Substitutions in a minibinder against flagellar protein FliT

The target is flagellar protein FliT from Bacillaceae.

Target sequence: MEKQKEQFLKDYYQLTINLLEANEVELIEQLLQERGLCIEKVTELDQRNGAILMSEAIKGELMRIQPLERKLQEKLTSAKQKILAAIGSLQKEKTIKQQYGEPVAASVSGIFYDKRK

Starting binder sequence: DRRRRARARRRHRFMPFRIVAYRDSLLIFEARVKSVFKDIADEIRREERGSRRSRRRERREREIFEQFTRAFRILRALFKLGVQVDYILALLQ

Every structure and outcome here reflects a computed view of the interface, not a laboratory measurement.

1. The short version for Gln67 to Leu, Arg70 to Leu and Gln84 to Asp is likely better binding. The binder repositions: Leu67 meets target Ala86 and Ile87 instead of Val108, Ser109 and Phe112, and Leu70 covers Val25 and Ile83, where arginine made little contact. Asp84 replaces hydrogen bonding with a salt bridge to target Arg35. Matching leucines to nonpolar surface plausibly helps, though no substitution is isolated. This variant becomes the template.

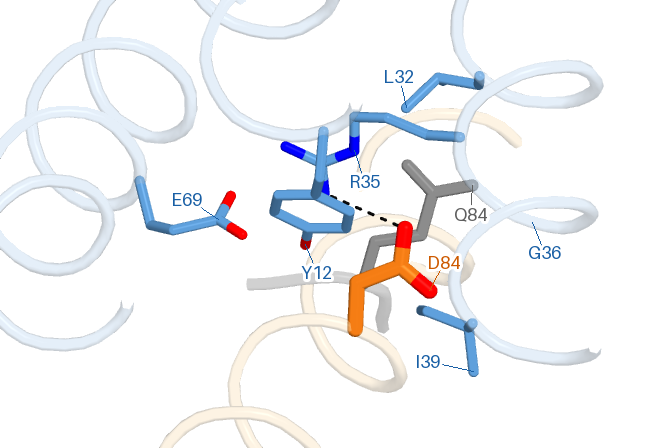
Gln84 to Asp near target Leu32, Arg35 and Ile39, with the old side chain gray, the new one orange and target residues blue. Each close-up shows one of several predicted models, with close polar atoms joined by dashes; the discussion ignores those that don't recur across predictions.

2. Lys80 to Phe, Leu81 to Tyr and Leu89 to Gln probably impair binding severely. No reliable complex emerges, so the new contacts are unknown. In the template, which stays, binder Leu81 lies against target Leu72 and Gln73, Leu89 meets Gln66, and Lys80 only grazes the target. Crowding by the aromatic rings is one possible cause.

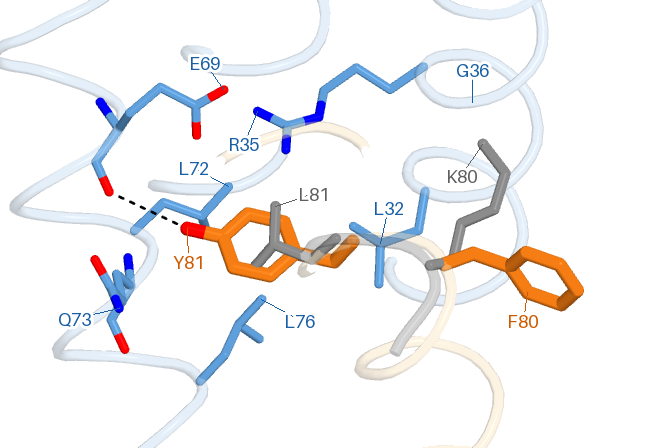
Leu81 to Tyr and Lys80 to Phe near target Leu32, Leu72 and Leu76.

3. The predicted effect of Phe68 to Asp and Arg73 to His on binding is unfavorable. Asp68 gives up the ring's contact with target Ile87. His73 hydrogen-bonds to target Glu29 but lacks arginine's salt bridges to Glu26 and Glu29, as expected of a shorter, mostly neutral side chain. Either loss could matter, and the template stands.

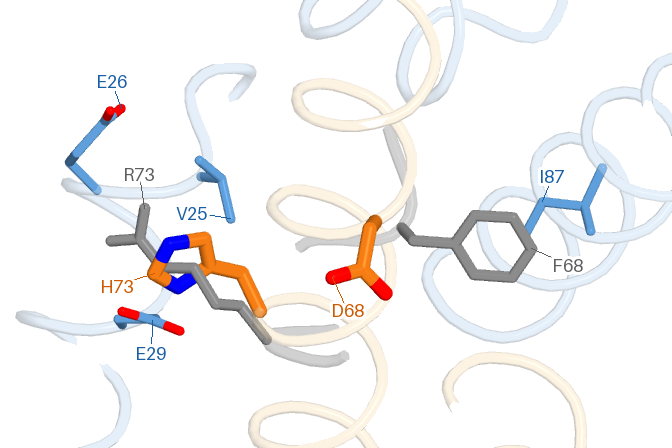
Arg73 to His and Phe68 to Asp with target Val25, Glu26, Glu29 and Ile87.

4. The variant with Arg73 to Tyr, Leu81 to Ile and Tyr87 to Val shows a large loss of predicted affinity. Tyr73 forms no salt bridges, and the small Val87 keeps target Ile39 but loses Val42 and the hydrogen bond to Thr43. Ile81 still finds nonpolar partners in target Leu32, Leu72 and Leu76, so the other substitutions seem likelier causes. None is kept.

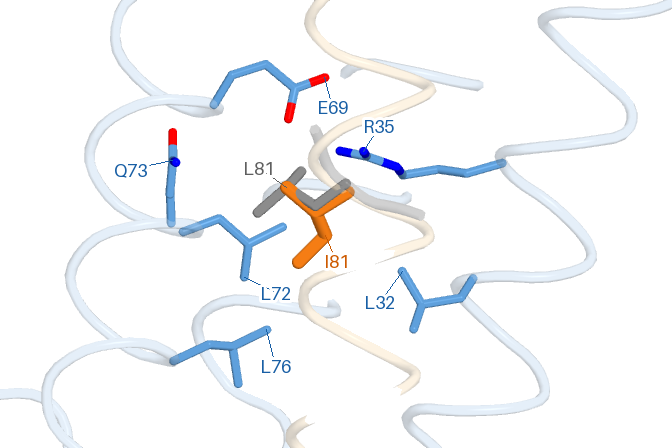
Leu81 to Ile among target Leu32, Leu72 and Leu76.

5. For Arg60 to Tyr and Ala71 to Gly, the short version is likely better binding. Tyr60 rests against target Leu90 and Lys94, where arginine only brushed Leu90, while Gly71 largely gives up alanine's contact with Ile83. On the binder's first helix, Ser25 and Phe29 gain target Lys80, and Ile28 gains Leu84. The ring may add useful buried surface, or glycine may let the helices settle. Both enter the template.

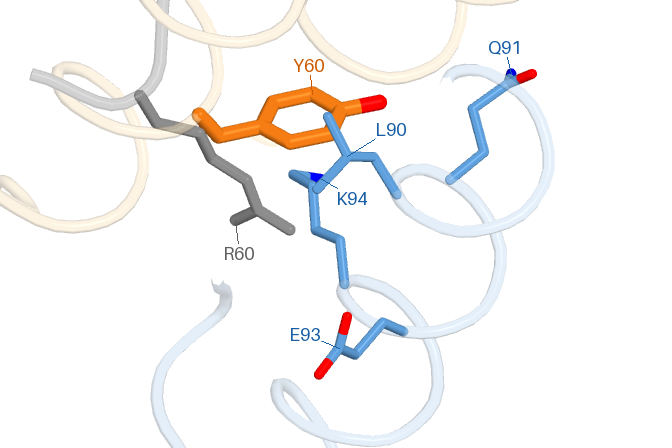
Arg60 to Tyr near target Leu90 and Lys94.

6. Phe29 to Tyr, Arg73 to Lys and Leu81 to Tyr probably weaken binding greatly, and are discarded. The complex cannot be modelled with confidence. Binder Phe29 had touched target Lys80, Ile83 and Leu84, a largely nonpolar setting that may not suit a hydroxyl, and Lys73 keeps arginine's charge but not its geometry. Tyr81, shared with trial 2, is suspect but never tested alone.

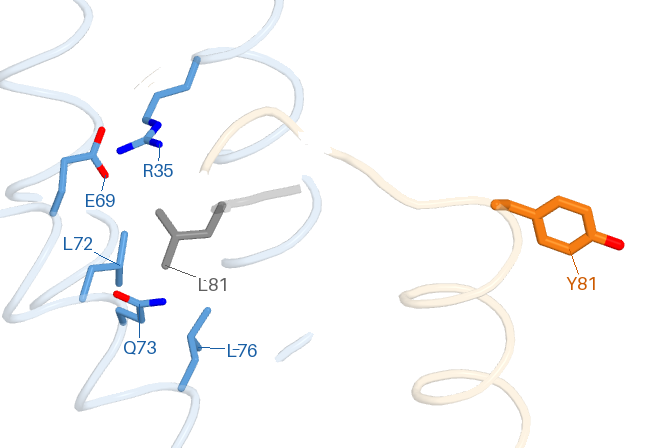
Leu81 to Tyr, laid onto the earlier design's pose, near target Leu72, Gln73 and Leu76.

7. The computed effect of Leu78 to Glu, Val85 to Ser and Leu91 to Glu on binding is favorable. Glu78 keeps leucine's contacts with target Leu76 and Lys80, adding a salt bridge to the latter and a hydrogen bond to Thr77. Ser85 hydrogen-bonds to target Glu69, which valine merely touched. Glu91 retains target Ile52 and Leu62 and pairs with Lys5, although it lies near the like-charged Asp46. Binder Asp84 loses its bridge to Arg35, while Arg11 gains one to Asp46. Adding polar partners while preserving packing probably explains the gain, and this variant becomes the template.

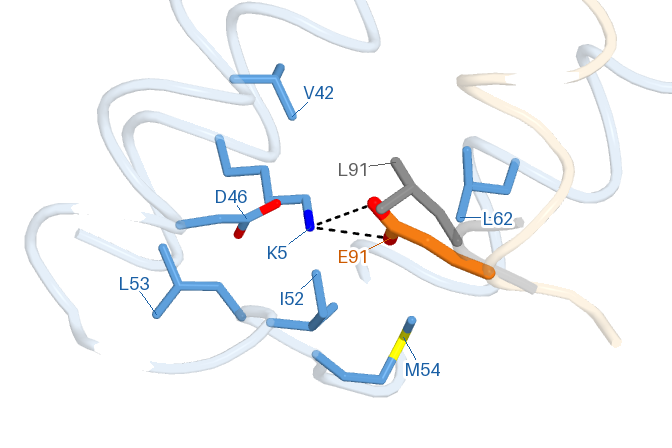
Leu91 to Glu with target Lys5, Asp46, Ile52 and Leu62.

8. The variant with Glu78 to Phe, Ile88 to Met and Leu92 to Val suffers a large drop in predicted affinity. Phe78 retains only target Leu76, forfeiting the polar bonds to Thr77 and Lys80. Met88 keeps target Tyr12 but trades Leu9 for Ile39, and the shorter Val92 no longer reaches Gln66. Removing glutamate's partners plausibly contributes. The template is unchanged.

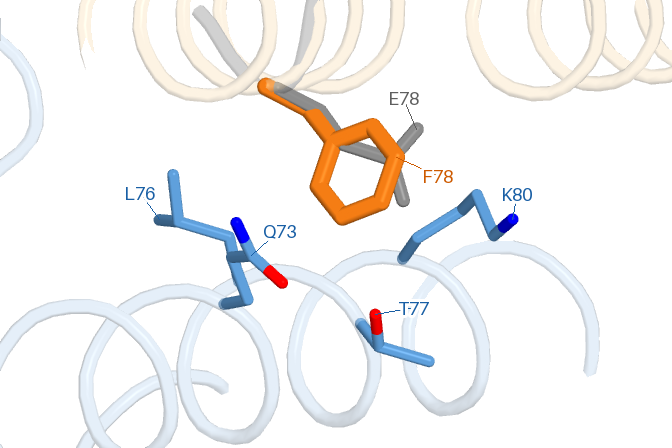
Glu78 to Phe beside target Leu76, Thr77 and Lys80.

9. In short, Ser35 to Thr, Asp84 to Trp and Leu92 to Trp likely give worse binding. Thr35 preserves the hydrogen bond to target Gln91, and Trp84, like aspartate, touches only Ile39. Trp92 keeps target Leu62 but leaves Met63 and Gln66 for the loop residues Ile52 and Met54. Binder Arg11 loses its salt bridge, suggesting that the added bulk disturbs the fit. These substitutions are dropped.

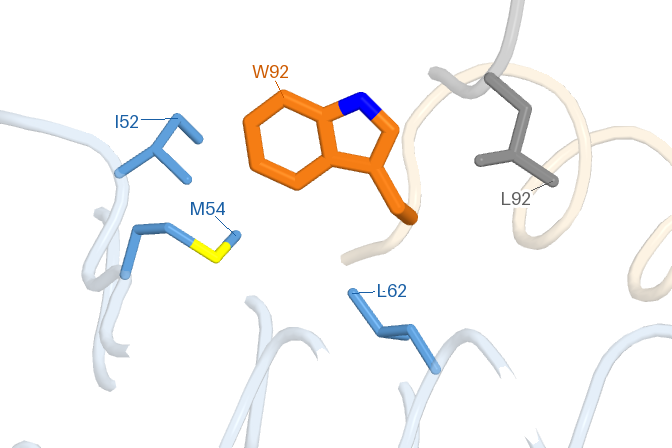
Leu92 to Trp, with the old binder laid onto the new pose, near target Ile52, Met54 and Leu62.

10. Glu63 to Met, Ile74 to Leu and Tyr87 to Phe probably impair binding sharply. No dependable binding arrangement is found, and the template remains. Binder Glu63 was peripheral, but Ile74 sat among target Val25, Lys80, Ile83 and Phe112, where a differently branched side chain may fit poorly. Phe87 also lacks the hydroxyl that bonded to target Thr43.

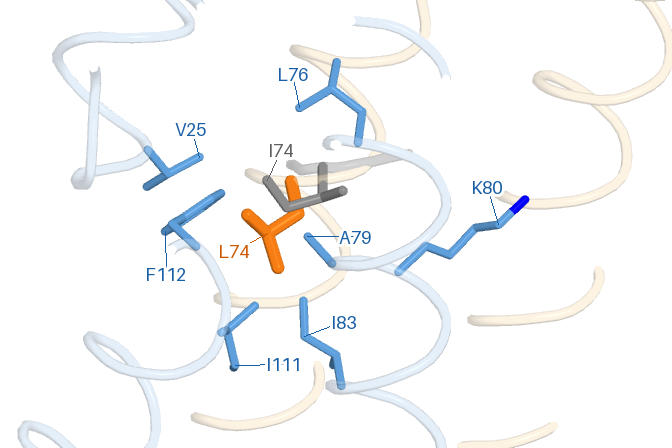
Ile74 to Leu, laid onto the earlier design's pose, among target Val25, Lys80, Ile83 and Phe112.

11. The predicted effect of Arg9 to Phe and Leu81 to Val on binding is essentially null. Neither residue at binder position 9 engages the target consistently. Val81 loses target Gln73 but keeps Leu32, Leu72 and Leu76, so this patch appears to accept a smaller aliphatic side chain. The template keeps its place.

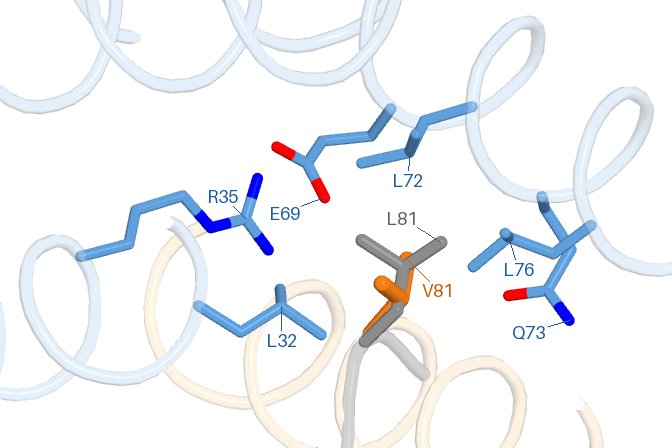
Leu81 to Val among target Leu32, Leu72 and Leu76.

12. The variant with Arg5 to Asp and Arg57 to Glu is about level with the template in predicted affinity. Neither arginine had a lasting partner on the target, and of the replacements only Glu57 brushes it, at Lys94. Reversing charge at these margins seems to matter little, and neither substitution is adopted.

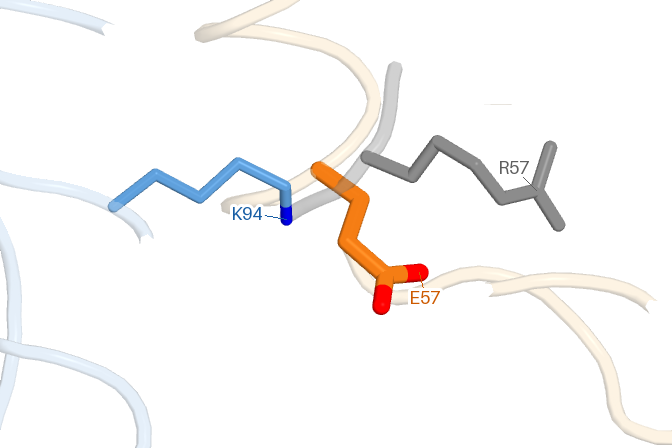
Arg57 to Glu near target Lys94.

13. The short version for Arg57 to Glu and Phe68 to Lys is likely worse binding. Glu57 merely skims target Gln98. Lys68 still touches target Ile87, but the binder moves, and its Arg11, Ser25 and Ile28 lose their partners. Since Glu57 was tolerated in trial 12, Lys68 is the likelier cause. As in trial 3, charge seems a poor replacement for this ring. The template is retained.

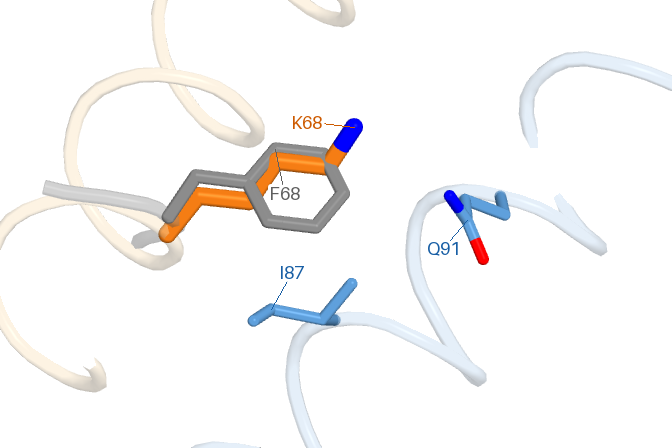
Phe68 to Lys near target Ile87 and Gln91.

14. Arg4 to Glu, Val36 to Leu and Asp39 to Arg probably impair binding. Binder position 4 stays off the interface. Leu36 contacts target Leu90 instead of Gln91, and Arg39 exchanges aspartate's hydrogen bond to Gln91 for backbone bonds at Leu90, Gln91 and Glu93. Binder Ser25, Ile28 and Ile64 lose contacts, so the longer side chains may unseat the first helix. The variant is set aside.

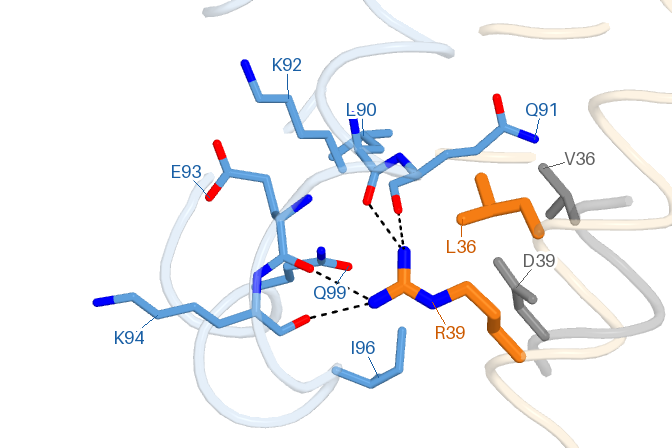
Asp39 to Arg and Val36 to Leu near target Leu90, Gln91 and Glu93.

15. The computed effect of Arg5 to Asp and Lys80 to Arg on binding is negligible. Asp5 again finds no partner. Binder Arg80 only grazes target Leu32, Gln33 and Gly36, whereas lysine leaned on Leu32, suggesting that this contact contributes little. The template is unaltered.

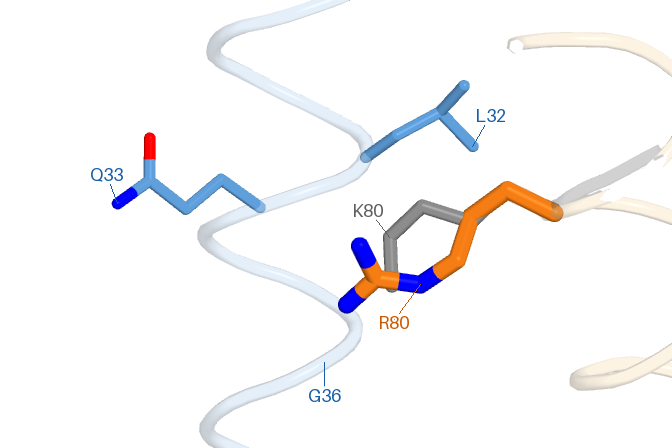
Lys80 to Arg near target Leu32, Gln33 and Gly36.

16. The variant with Arg59 to Phe, Ile74 to Lys and Ala77 to Val shows a large loss of predicted affinity. Binder position 59 remains unengaged. Lys74 keeps only target Ile83, losing Val25, Lys80 and Phe112. Val77 presses on target Ile28 and Leu32, which alanine hardly reached, while binder Leu81 loses Leu32 and Glu78 its hydrogen bond. Charge in a mostly nonpolar site, crowding, or both may be responsible. Nothing is carried forward.

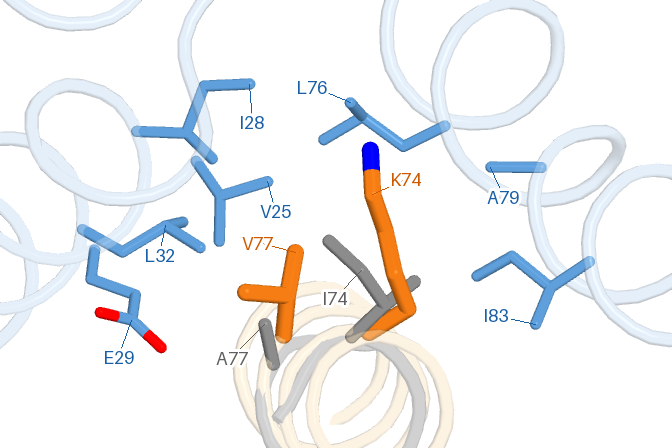
Ile74 to Lys and Ala77 to Val among target Val25, Ile28, Leu32 and Ile83.

The best design overall is that of trial 7, which also carries the substitutions of trials 1 and 5. Its interface is modelled confidently, and it is predicted to bind far better than the starting design.

Final binder sequence: DRRRRARARRRHRFMPFRIVAYRDSLLIFEARVKSVFKDIADEIRREERGSRRSRRRERYEREIFELFTLGFRILRAEFKLGVDSDYILAELQ

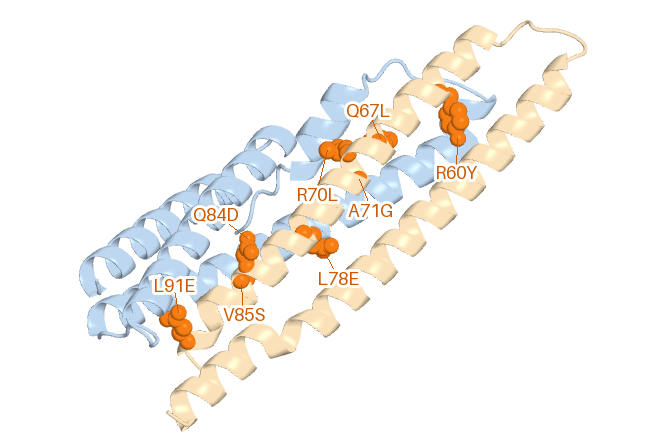
The final complex, with the target pale blue, the binder pale orange and side chains that differ from the start as orange spheres.

Because substitutions came in groups, preferences at single positions are inferences. The predictions favor a nonpolar core from binder Phe29, Leu67, Phe68, Leu70 and Ile74 over target Val25, Ile83, Leu84 and Ile87, extended by Tyr60 against Leu90. Binder position 81 suits leucine or valine against the target's leucine patch, while Ile88 and Leu92 cover target Tyr12 and Leu62.

Around this core, they favor matched polar groups: binder Arg73 with target Glu29, Glu78 with Thr77 and Lys80, Ser85 with Glu69, Tyr87 with Thr43, and Glu91 with Lys5. They weigh against charge at binder positions 68 and 74, tyrosine at 81, tryptophans at 84 and 92 together, and replacing Arg73 or Tyr87. Substitutions at unengaged positions such as 5, 9 and 57 offer no predicted gain.